# Reshaping a nanobody against Rv1847

Let's begin with a phenylalanine on a helix of our target, the bacterial putative esterase Rv1847. Side chains from the nanobody's CDR1 and CDR3 loops gathered around its ring.

The target: MQPSPDSPAPLNVTVPFDSELGLQFTELGPDGARAQLDVRPKLLQLTGVVHGGVYCAMIESIASMAAFAWLNSHGEGGSVVGVNNNTDFVRSISSGMVYGTAEPLHRGRRQQLWLVTITDDTDRVVARGQVRLQNLEARP

The starting nanobody: EVQLQASGGGLVQAGGSLRLSCAASRSIDDSLMYGWYRQAPGKQRELVASIFILGTTYYPDSVKGRFAISRDNAENTVYLQMNSLKPEDTAVYYCNTYGPDFEPFWGQGTQVTVSS

Structure prediction before any mutation:
């Protein structure tokens, strides 16, 4: 698959909270999503490392976008809503870029489960989480 | 809130082509996707093409290779090029989009009729 000449360049999706975090999606499709975020000083917690809540928010958004894309590549389409986020924090960092990748664990008619892995510039895992999402019917 | 207007439907002979247009009432820089759906009488609405914000497209097997979705960001318009049309493509065609909070916006439909 190649993007058409009229495809938009990678963009910040203007979701208020994602925009405040600086989350930028670089890939969005039915089999996954990728995003990146530049660690800025205002994302740090008291001791100078990235606040764990930042990773929770990244993981939630990346999983939700991937789940949405999958749901809207199949007959009825619709919306998704997160119903559980279980995130482990693996490595502390204080600067640089972090990258998130969503991989599907289960894509059912009513619910989806996605694994999101957050890595740093050296491809080391910084955080990893599972998000369960409820599919909602497309409304006319 | 965005309003969508689908147009370009009509009557065409089997094997012919049509191009549908879906014009948005304003720019949506944060639209997650645009989709084209169709609904034949007595059937459920089905997705026939989608284009995601970063350019990935999807088509079900029933139209893959015959339909192509594209967008013109300058005109805030999404197109559906339908080639090699078959009588089973007869339906009302709708476009939609989803905002960043996954809220859907639907356009009014346009009738496509394919005669043998």
């Amino acid at each position: 698959m190649q993007p058409s000449p009229d495809s938009p360049a990678p963009l910040n999706v203007t979701v208020p909270f994602d925009s405040e975090l600086g989350l930028q999606f670089t890939e969005l499709g039915p089999d996954g999503a990728r995003a990146q975020l530049d660690v800025r000083p205002k994302l740090l917690q008291l001791t100078g490392v990235v606040h764990g809540g930042v990773y929770c928010a990244m993981i939630e958004s990346i999983a939700s976008m991937a789940a949405f894309a999958w749901l809207n590549s199949h007959g009825e389409g619709g919306s998704v809503v997160g119903v559980n986020n279980n995130t482990d924090f693996v490595r502390s960092i204080s600067s640089g870029m972090v990258y998130g990748t969503a991989e599907p664990l289960h894509r059912g008619r009513r619910q989806q489960l996605w694994l999101v892995t957050i890595t740093d510039d050296t491809d080391r895992v910084v955080a990893r989480g599972q998000v369960r999402l409820q599919n909602l019917e497309a409304r006319p | 809130e965005v309003q969508l207007q689908a147009s370009g439907g009509g009557l065409v002979q089997a094997g012919g082509s049509l191009r549908l247009s879906c014009a948005a009432s304003r720019s949506i820089d944060d639209s997650l996707m645009y989709g084209w759906y169709r609904q034949a009488p007595g059937k459920q609405r089905e997705l026939v093409a989608s284009i995601f914000i970063l350019g990935t497209t999807y088509y079900p097997d029933s139209v893959k290779g015959r339909f192509a979705i594209s967008r013109d960001n300058a005109e805030n318009t999404v197109y559906l090029q339908m080639n090699s049309l078959k009588p089973e493509d007869t339906a009302v065609y709708y476009c939609n989009t989803y905002g960043p909070d996954f809220e859907p916006f639907w356009g009014q439909g346009t009738q496509v009729t394919v005669s043998s």

Every structure and every effect on binding here was computed rather than measured. Numbering runs sequentially along each chain, not by an antibody scheme.

That ring, target Phe68, met the binder's Leu32, Met33, Tyr98 and Phe102. Nearby, CDR2 spanned the same helix and a target strand beginning at Phe25. Each variant carried mutations in the best nanobody so far, which we'll call the template, and was compared with it.

## S31G, F52Y and Y98F

This variant scored far below the starting template. Binder Phe52 had rested on target Ala69 and Asn72, Tyr98 had hydrogen-bonded to target Gly78's backbone, and Ser31 had no stable partner. No reliable pose remained. Losing the Tyr98 hydroxyl may have mattered, but the mutations weren't separated.

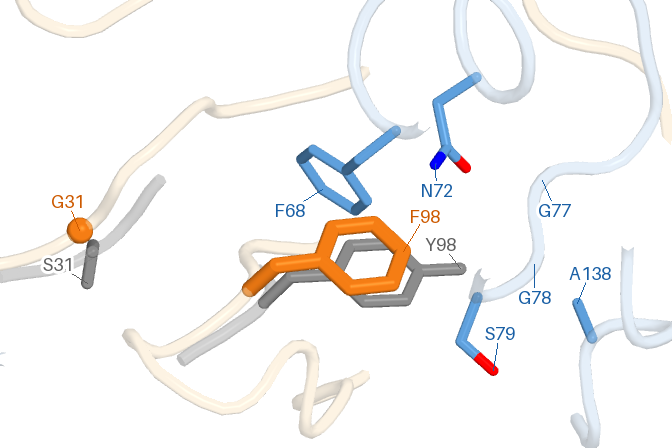
Y98F and S31G near target Phe68, Asn72 and Gly78, with old side chains gray, new ones orange and target residues blue. Dashes in these pictures mark polar contacts in a single prediction; the description keeps to bonds found in a majority of the models.

## F52A and G55L

Predicted binding was greatly reduced. Alanine removed the binder ring lying against target Ala69 and Asn72, while leucine added bulk where Gly55 had made no lasting contact. Either could explain why the pose became uncertain.

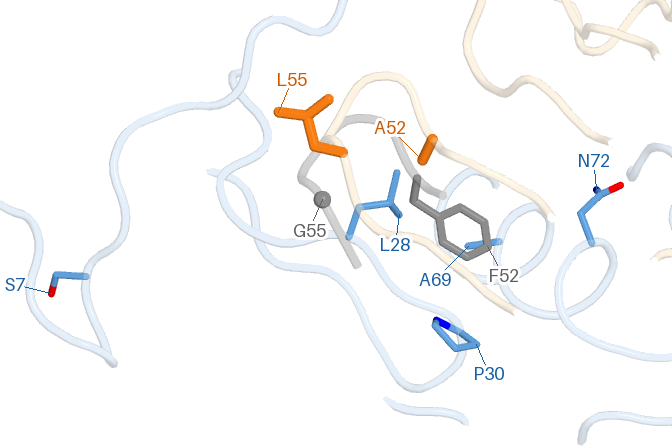
F52A and G55L beside target Leu28, Pro30, Ala69 and Asn72.

## F52N

On its own, F52N scored below the template, with no dependable pose. A small polar amide presumably couldn't cover target Ala69 and Asn72 as the ring had.

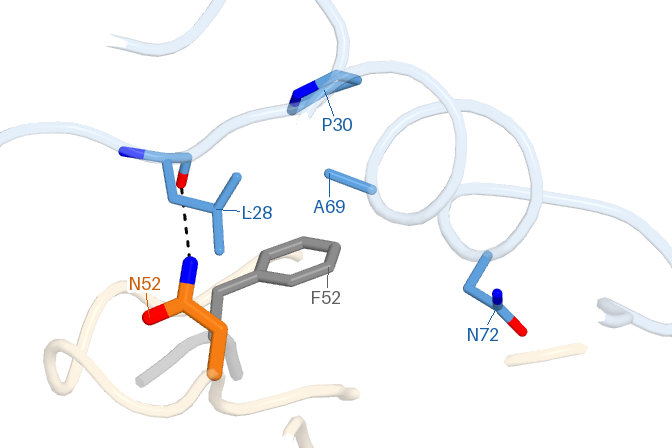
F52N among target Leu28, Pro30, Ala69 and Asn72.

## G99L

G99L improved predicted binding, and this variant became the template. Neither residue steadily touched the target, although binder Phe52 and Tyr58 gained packing against target Pro30. Replacing flexible glycine may have steadied CDR3, but local contacts offered no explanation.

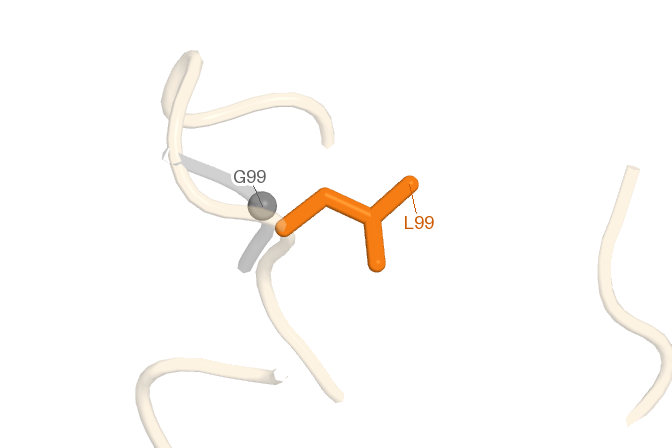
G99L, with no target residue close enough to draw.

## S50H

With S50H, predicted binding was sharply reduced. Binder Ser50 had only grazed target Asn72 and Ser73, and the variant couldn't be placed reliably. Perhaps there was too little room for a histidine ring.

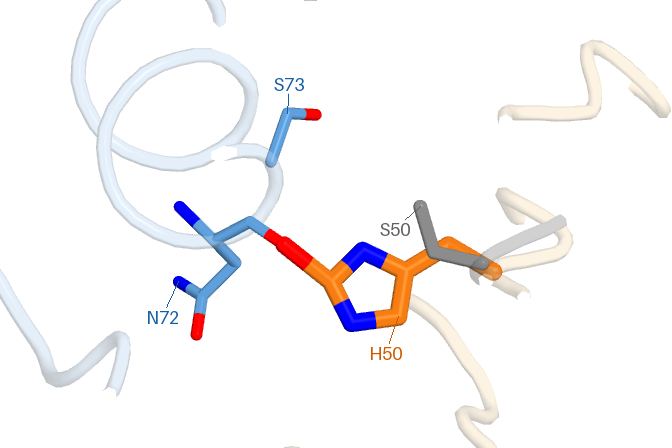
S50H next to target Asn72 and Ser73.

## S50G and F52V

This pair scored far below the template. Binder Phe52 had been nestled against target Leu28, Gly29, Pro30 and Ala69, with Ser50 brushing the target helix. Shrinking both probably left that surface poorly covered, and no convincing pose emerged.

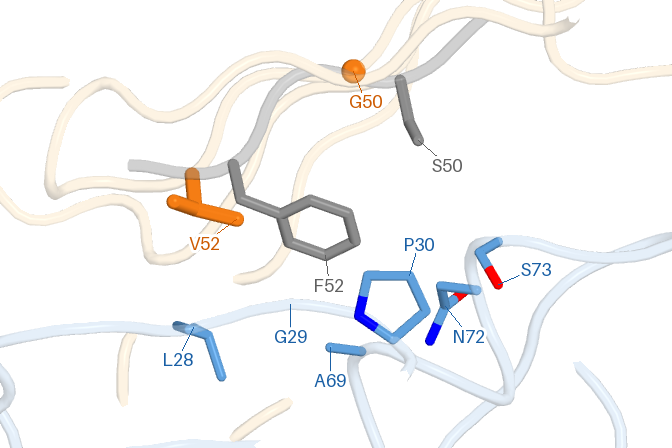
F52V and S50G near target Leu28, Pro30, Ala69 and Ser73.

## F52G

F52G alone greatly reduced predicted binding and left the pose unresolved. Glycine offered no side chain to the patch between target Leu28 and Ala69, suggesting that the ring had served as an anchor.

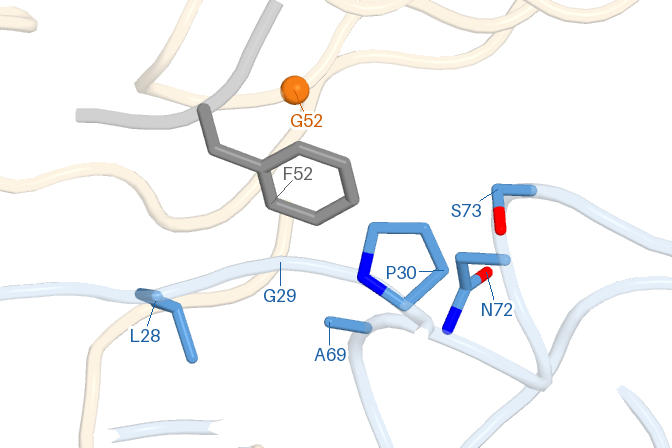
F52G facing target Leu28, Gly29, Pro30 and Ala69.

## L32F

The L32F variant scored far below the template. In CDR1, Leu32 had fitted against target Met65 and Phe68. Phenylalanine is also hydrophobic, yet gave no trustworthy pose, so shape seemed to matter here.

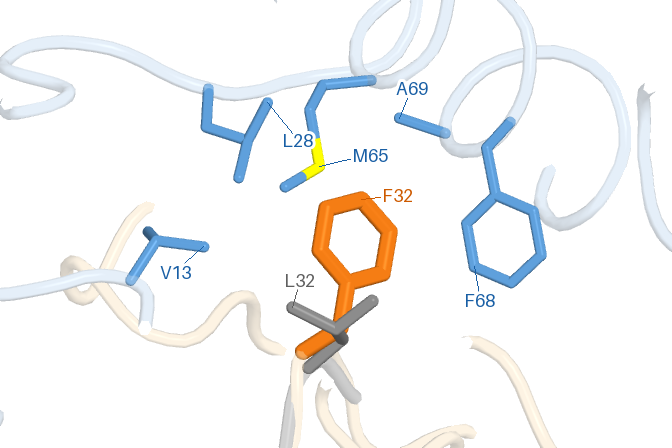
L32F beside target Val13, Met65 and Phe68.

## L54S, Y98V and F102D

Together, these mutations reduced predicted binding severely. Binder Leu54 had covered target Leu11 and the strand from Phe25 to Glu27, while binder Tyr98 and Phe102 had flanked target Phe68. Stripping nonpolar surface from both patches plausibly explained the lack of a settled pose.

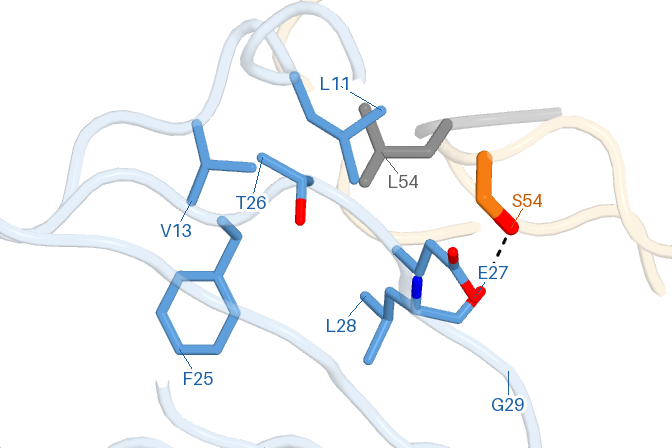
L54S near target Leu11, Phe25, Thr26 and Glu27.

## Y98L

By itself, Y98L scored far below the template, and its placement was uncertain. The tyrosine had leaned on target Phe68 and hydrogen-bonded to target Asn72 and the Gly78 backbone. Leucine has neither ring nor hydroxyl, and either loss could have counted.

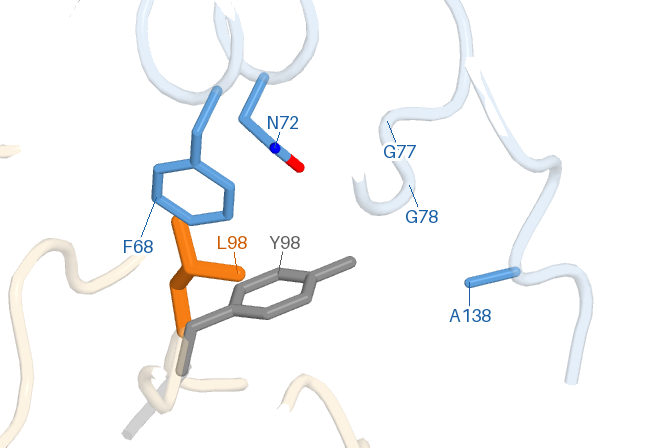
Y98L laid onto the template's pose, near target Phe68, Asn72 and Gly78.

## L32A and F52W

Predicted binding was much reduced, with no reliable pose. Alanine may have left a gap at target Met65 and Phe68, while tryptophan may have crowded target Pro30 and Ala69. We couldn't tell these effects apart.

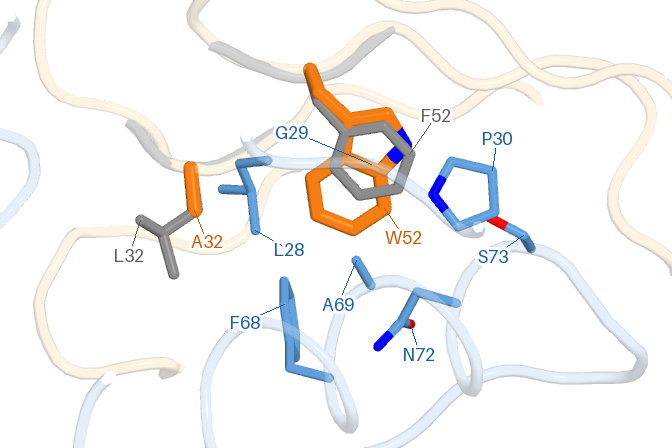
F52W and L32A laid onto the template's pose, near target Pro30, Phe68 and Ala69.

## D29S, Y58T and P104D

This variant scored far above the template and replaced it. Binder Thr58 kept the tyrosine's contacts with target Pro30 and Ser73 but gave up His74. Binder positions 29 and 104 had no steady partners before or after.

Now look at the framework: binder Gln44 gained a hydrogen bond to target Glu76, and binder Leu47 met target His74 and bonded backbone to backbone with Gly75. Meanwhile, binder Phe52 lost target Leu28 and Pro30, and binder Tyr98 lost its bond to target Asn72. The smaller threonine may have let the framework settle closer, though no mutation was isolated.

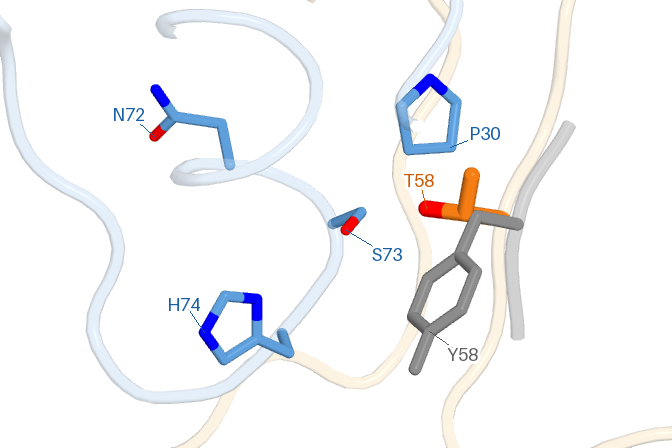
Y58T beside target Pro30, Ser73 and His74.

## L32F, F52V and I53V

These mutations strongly reduced predicted binding, leaving no clear pose. Binder Leu32 and Phe52 had held the target helix, whereas Ile53 had only skimmed target Leu11 and Leu28. Given its earlier result, L32F might have been enough.

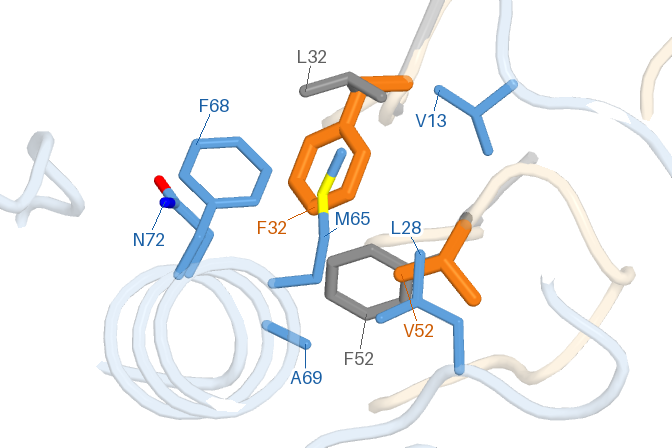
L32F and F52V laid onto the template's pose, near target Met65, Phe68 and Ala69.

## L32W, L54W and P100H

The combination scored far below the template. Binder Trp32 kept the helix contacts and added target Val13 and Val15. Binder Trp54 left target Phe25 through Glu27, reaching Val13, Met65 and Ala69, while binder His100 merely brushed target Thr14. The target's Leu28 backbone bonded to binder Trp54 in place of Thr56. Notice that the new contacts apparently couldn't make up for the disturbed fit along the strand.

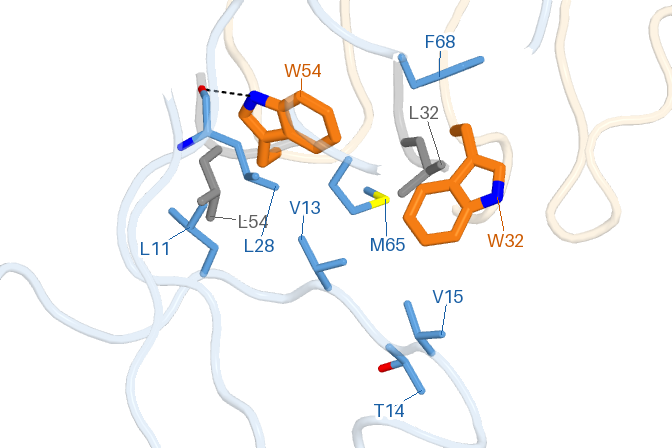
L54W and L32W among target Leu11, Val13, Leu28, Met65 and Phe68.

## L32V and F52D

Here predicted binding was heavily reduced, and the pose was in doubt. Valine shortened the binder's reach toward target Met65 and Phe68. Aspartate put a charge where the ring had covered target Ala69, probably a costly place to bury one.

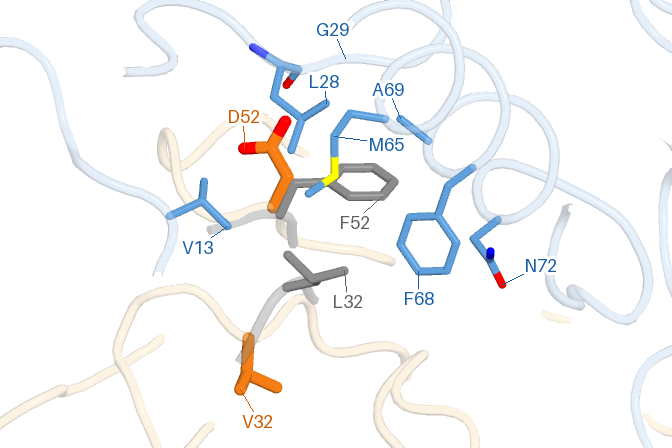
F52D and L32V laid onto the template's pose, near target Met65, Phe68, Ala69 and Asn72.

## I53Q, Y98D and F102Y

This trio scored far below the template and yielded no credible pose. Binder Ile53 had made only glancing contact, and Phe102 had lain against target Phe68, Ser79 and Val80. Removing binder Tyr98 was a likely contributor, given Y98L, but added polarity at the other positions could also have hurt.

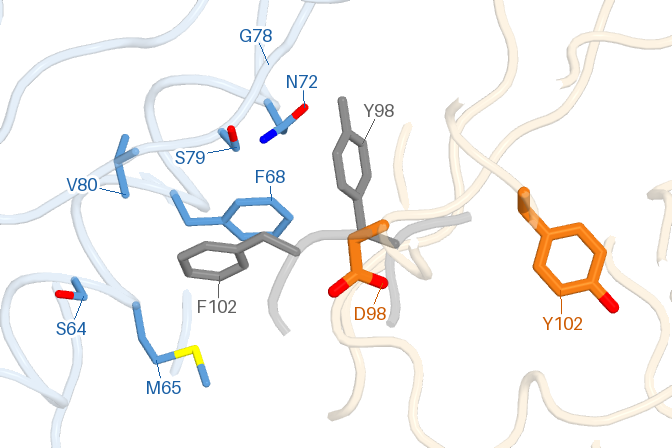
F102Y and Y98D laid onto the template's pose, near target Phe68, Gly78, Ser79 and Val80.

## D30N and L54I

Predicted binding was reduced. Binder position 30 had no stable contact either way. Ile54 kept target Glu27 and Leu28 but lost Leu11, Phe25 and Thr26. Branching nearer the backbone may have fitted the strand less well, despite extra packing by binder Phe52 and Thr56.

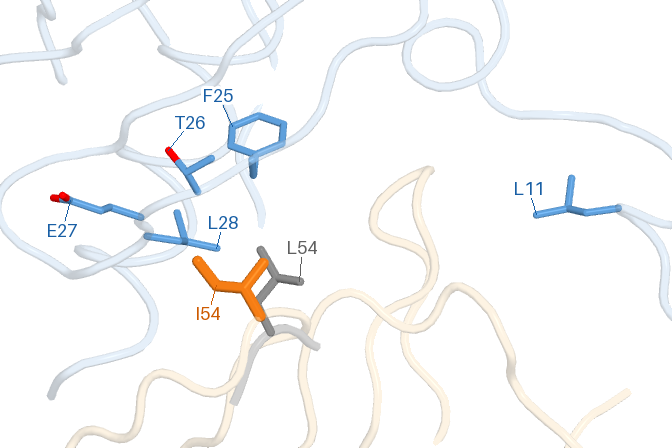
L54I alongside target Leu11 and Phe25 through Leu28.

## I53Y and D101N

This pair greatly improved predicted binding and was carried forward. Where isoleucine had hardly reached the target, binder Tyr53 pressed against target Leu11, Val13 and Leu28, and its backbone hydrogen-bonded to that of Leu11. Binder Ile28 and Ser29 also met target Leu11, and binder Phe52 regained target Leu28. Binder position 101 remained without a steady partner, so the ring covering this hydrophobic patch seemed the likelier cause, though it wasn't tested alone.

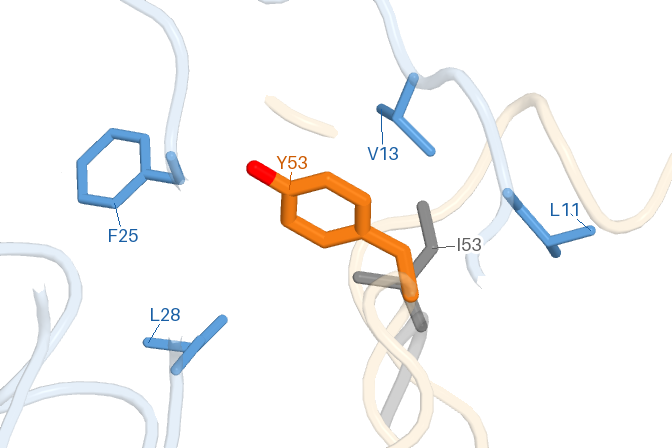
I53Y among target Leu11, Val13, Phe25 and Leu28.

## D29S, I53Y, Y58T, G99L, D101N and P104D together

These mutations made up the best design overall, which scored far above the start.

Its sequence: EVQLQASGGGLVQAGGSLRLSCAASRSISDSLMYGWYRQAPGKQRELVASIFYLGTTTYPDSVKGRFAISRDNAENTVYLQMNSLKPEDTAVYYCNTYLPNFEDFWGQGTQVTVSS

In its confidently modelled interface, binder Glu103 and Asp104 formed salt bridges with target Arg139, although Asp104 had lacked a steady partner when introduced.

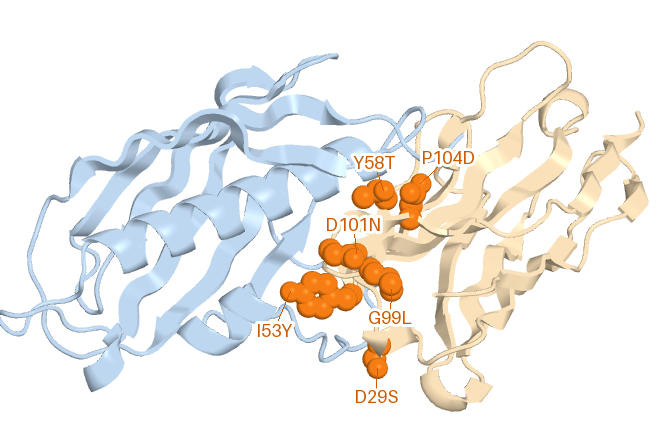
The whole final complex, with the target pale blue, the binder pale orange and side chains that differ from the start as orange spheres.

So what did this target want? Along its Phe68 helix, the predictions favored a binder with leucine at 32, phenylalanine at 52 and tyrosine at 98, each supported by a single mutation. Binder Phe102 beside that helix and Leu54 on the strand also looked worth keeping, though they changed only alongside other residues.

Around that core, the predictions favored leucine at 99 and, within combined mutations, tyrosine at 53 facing target Leu11, a compact threonine at 58, and an acidic residue at 104 near target Arg139. They argued against a bulky histidine at 50, aromatic rings at 32, and trading the binder's central aromatic side chains for smaller or charged ones.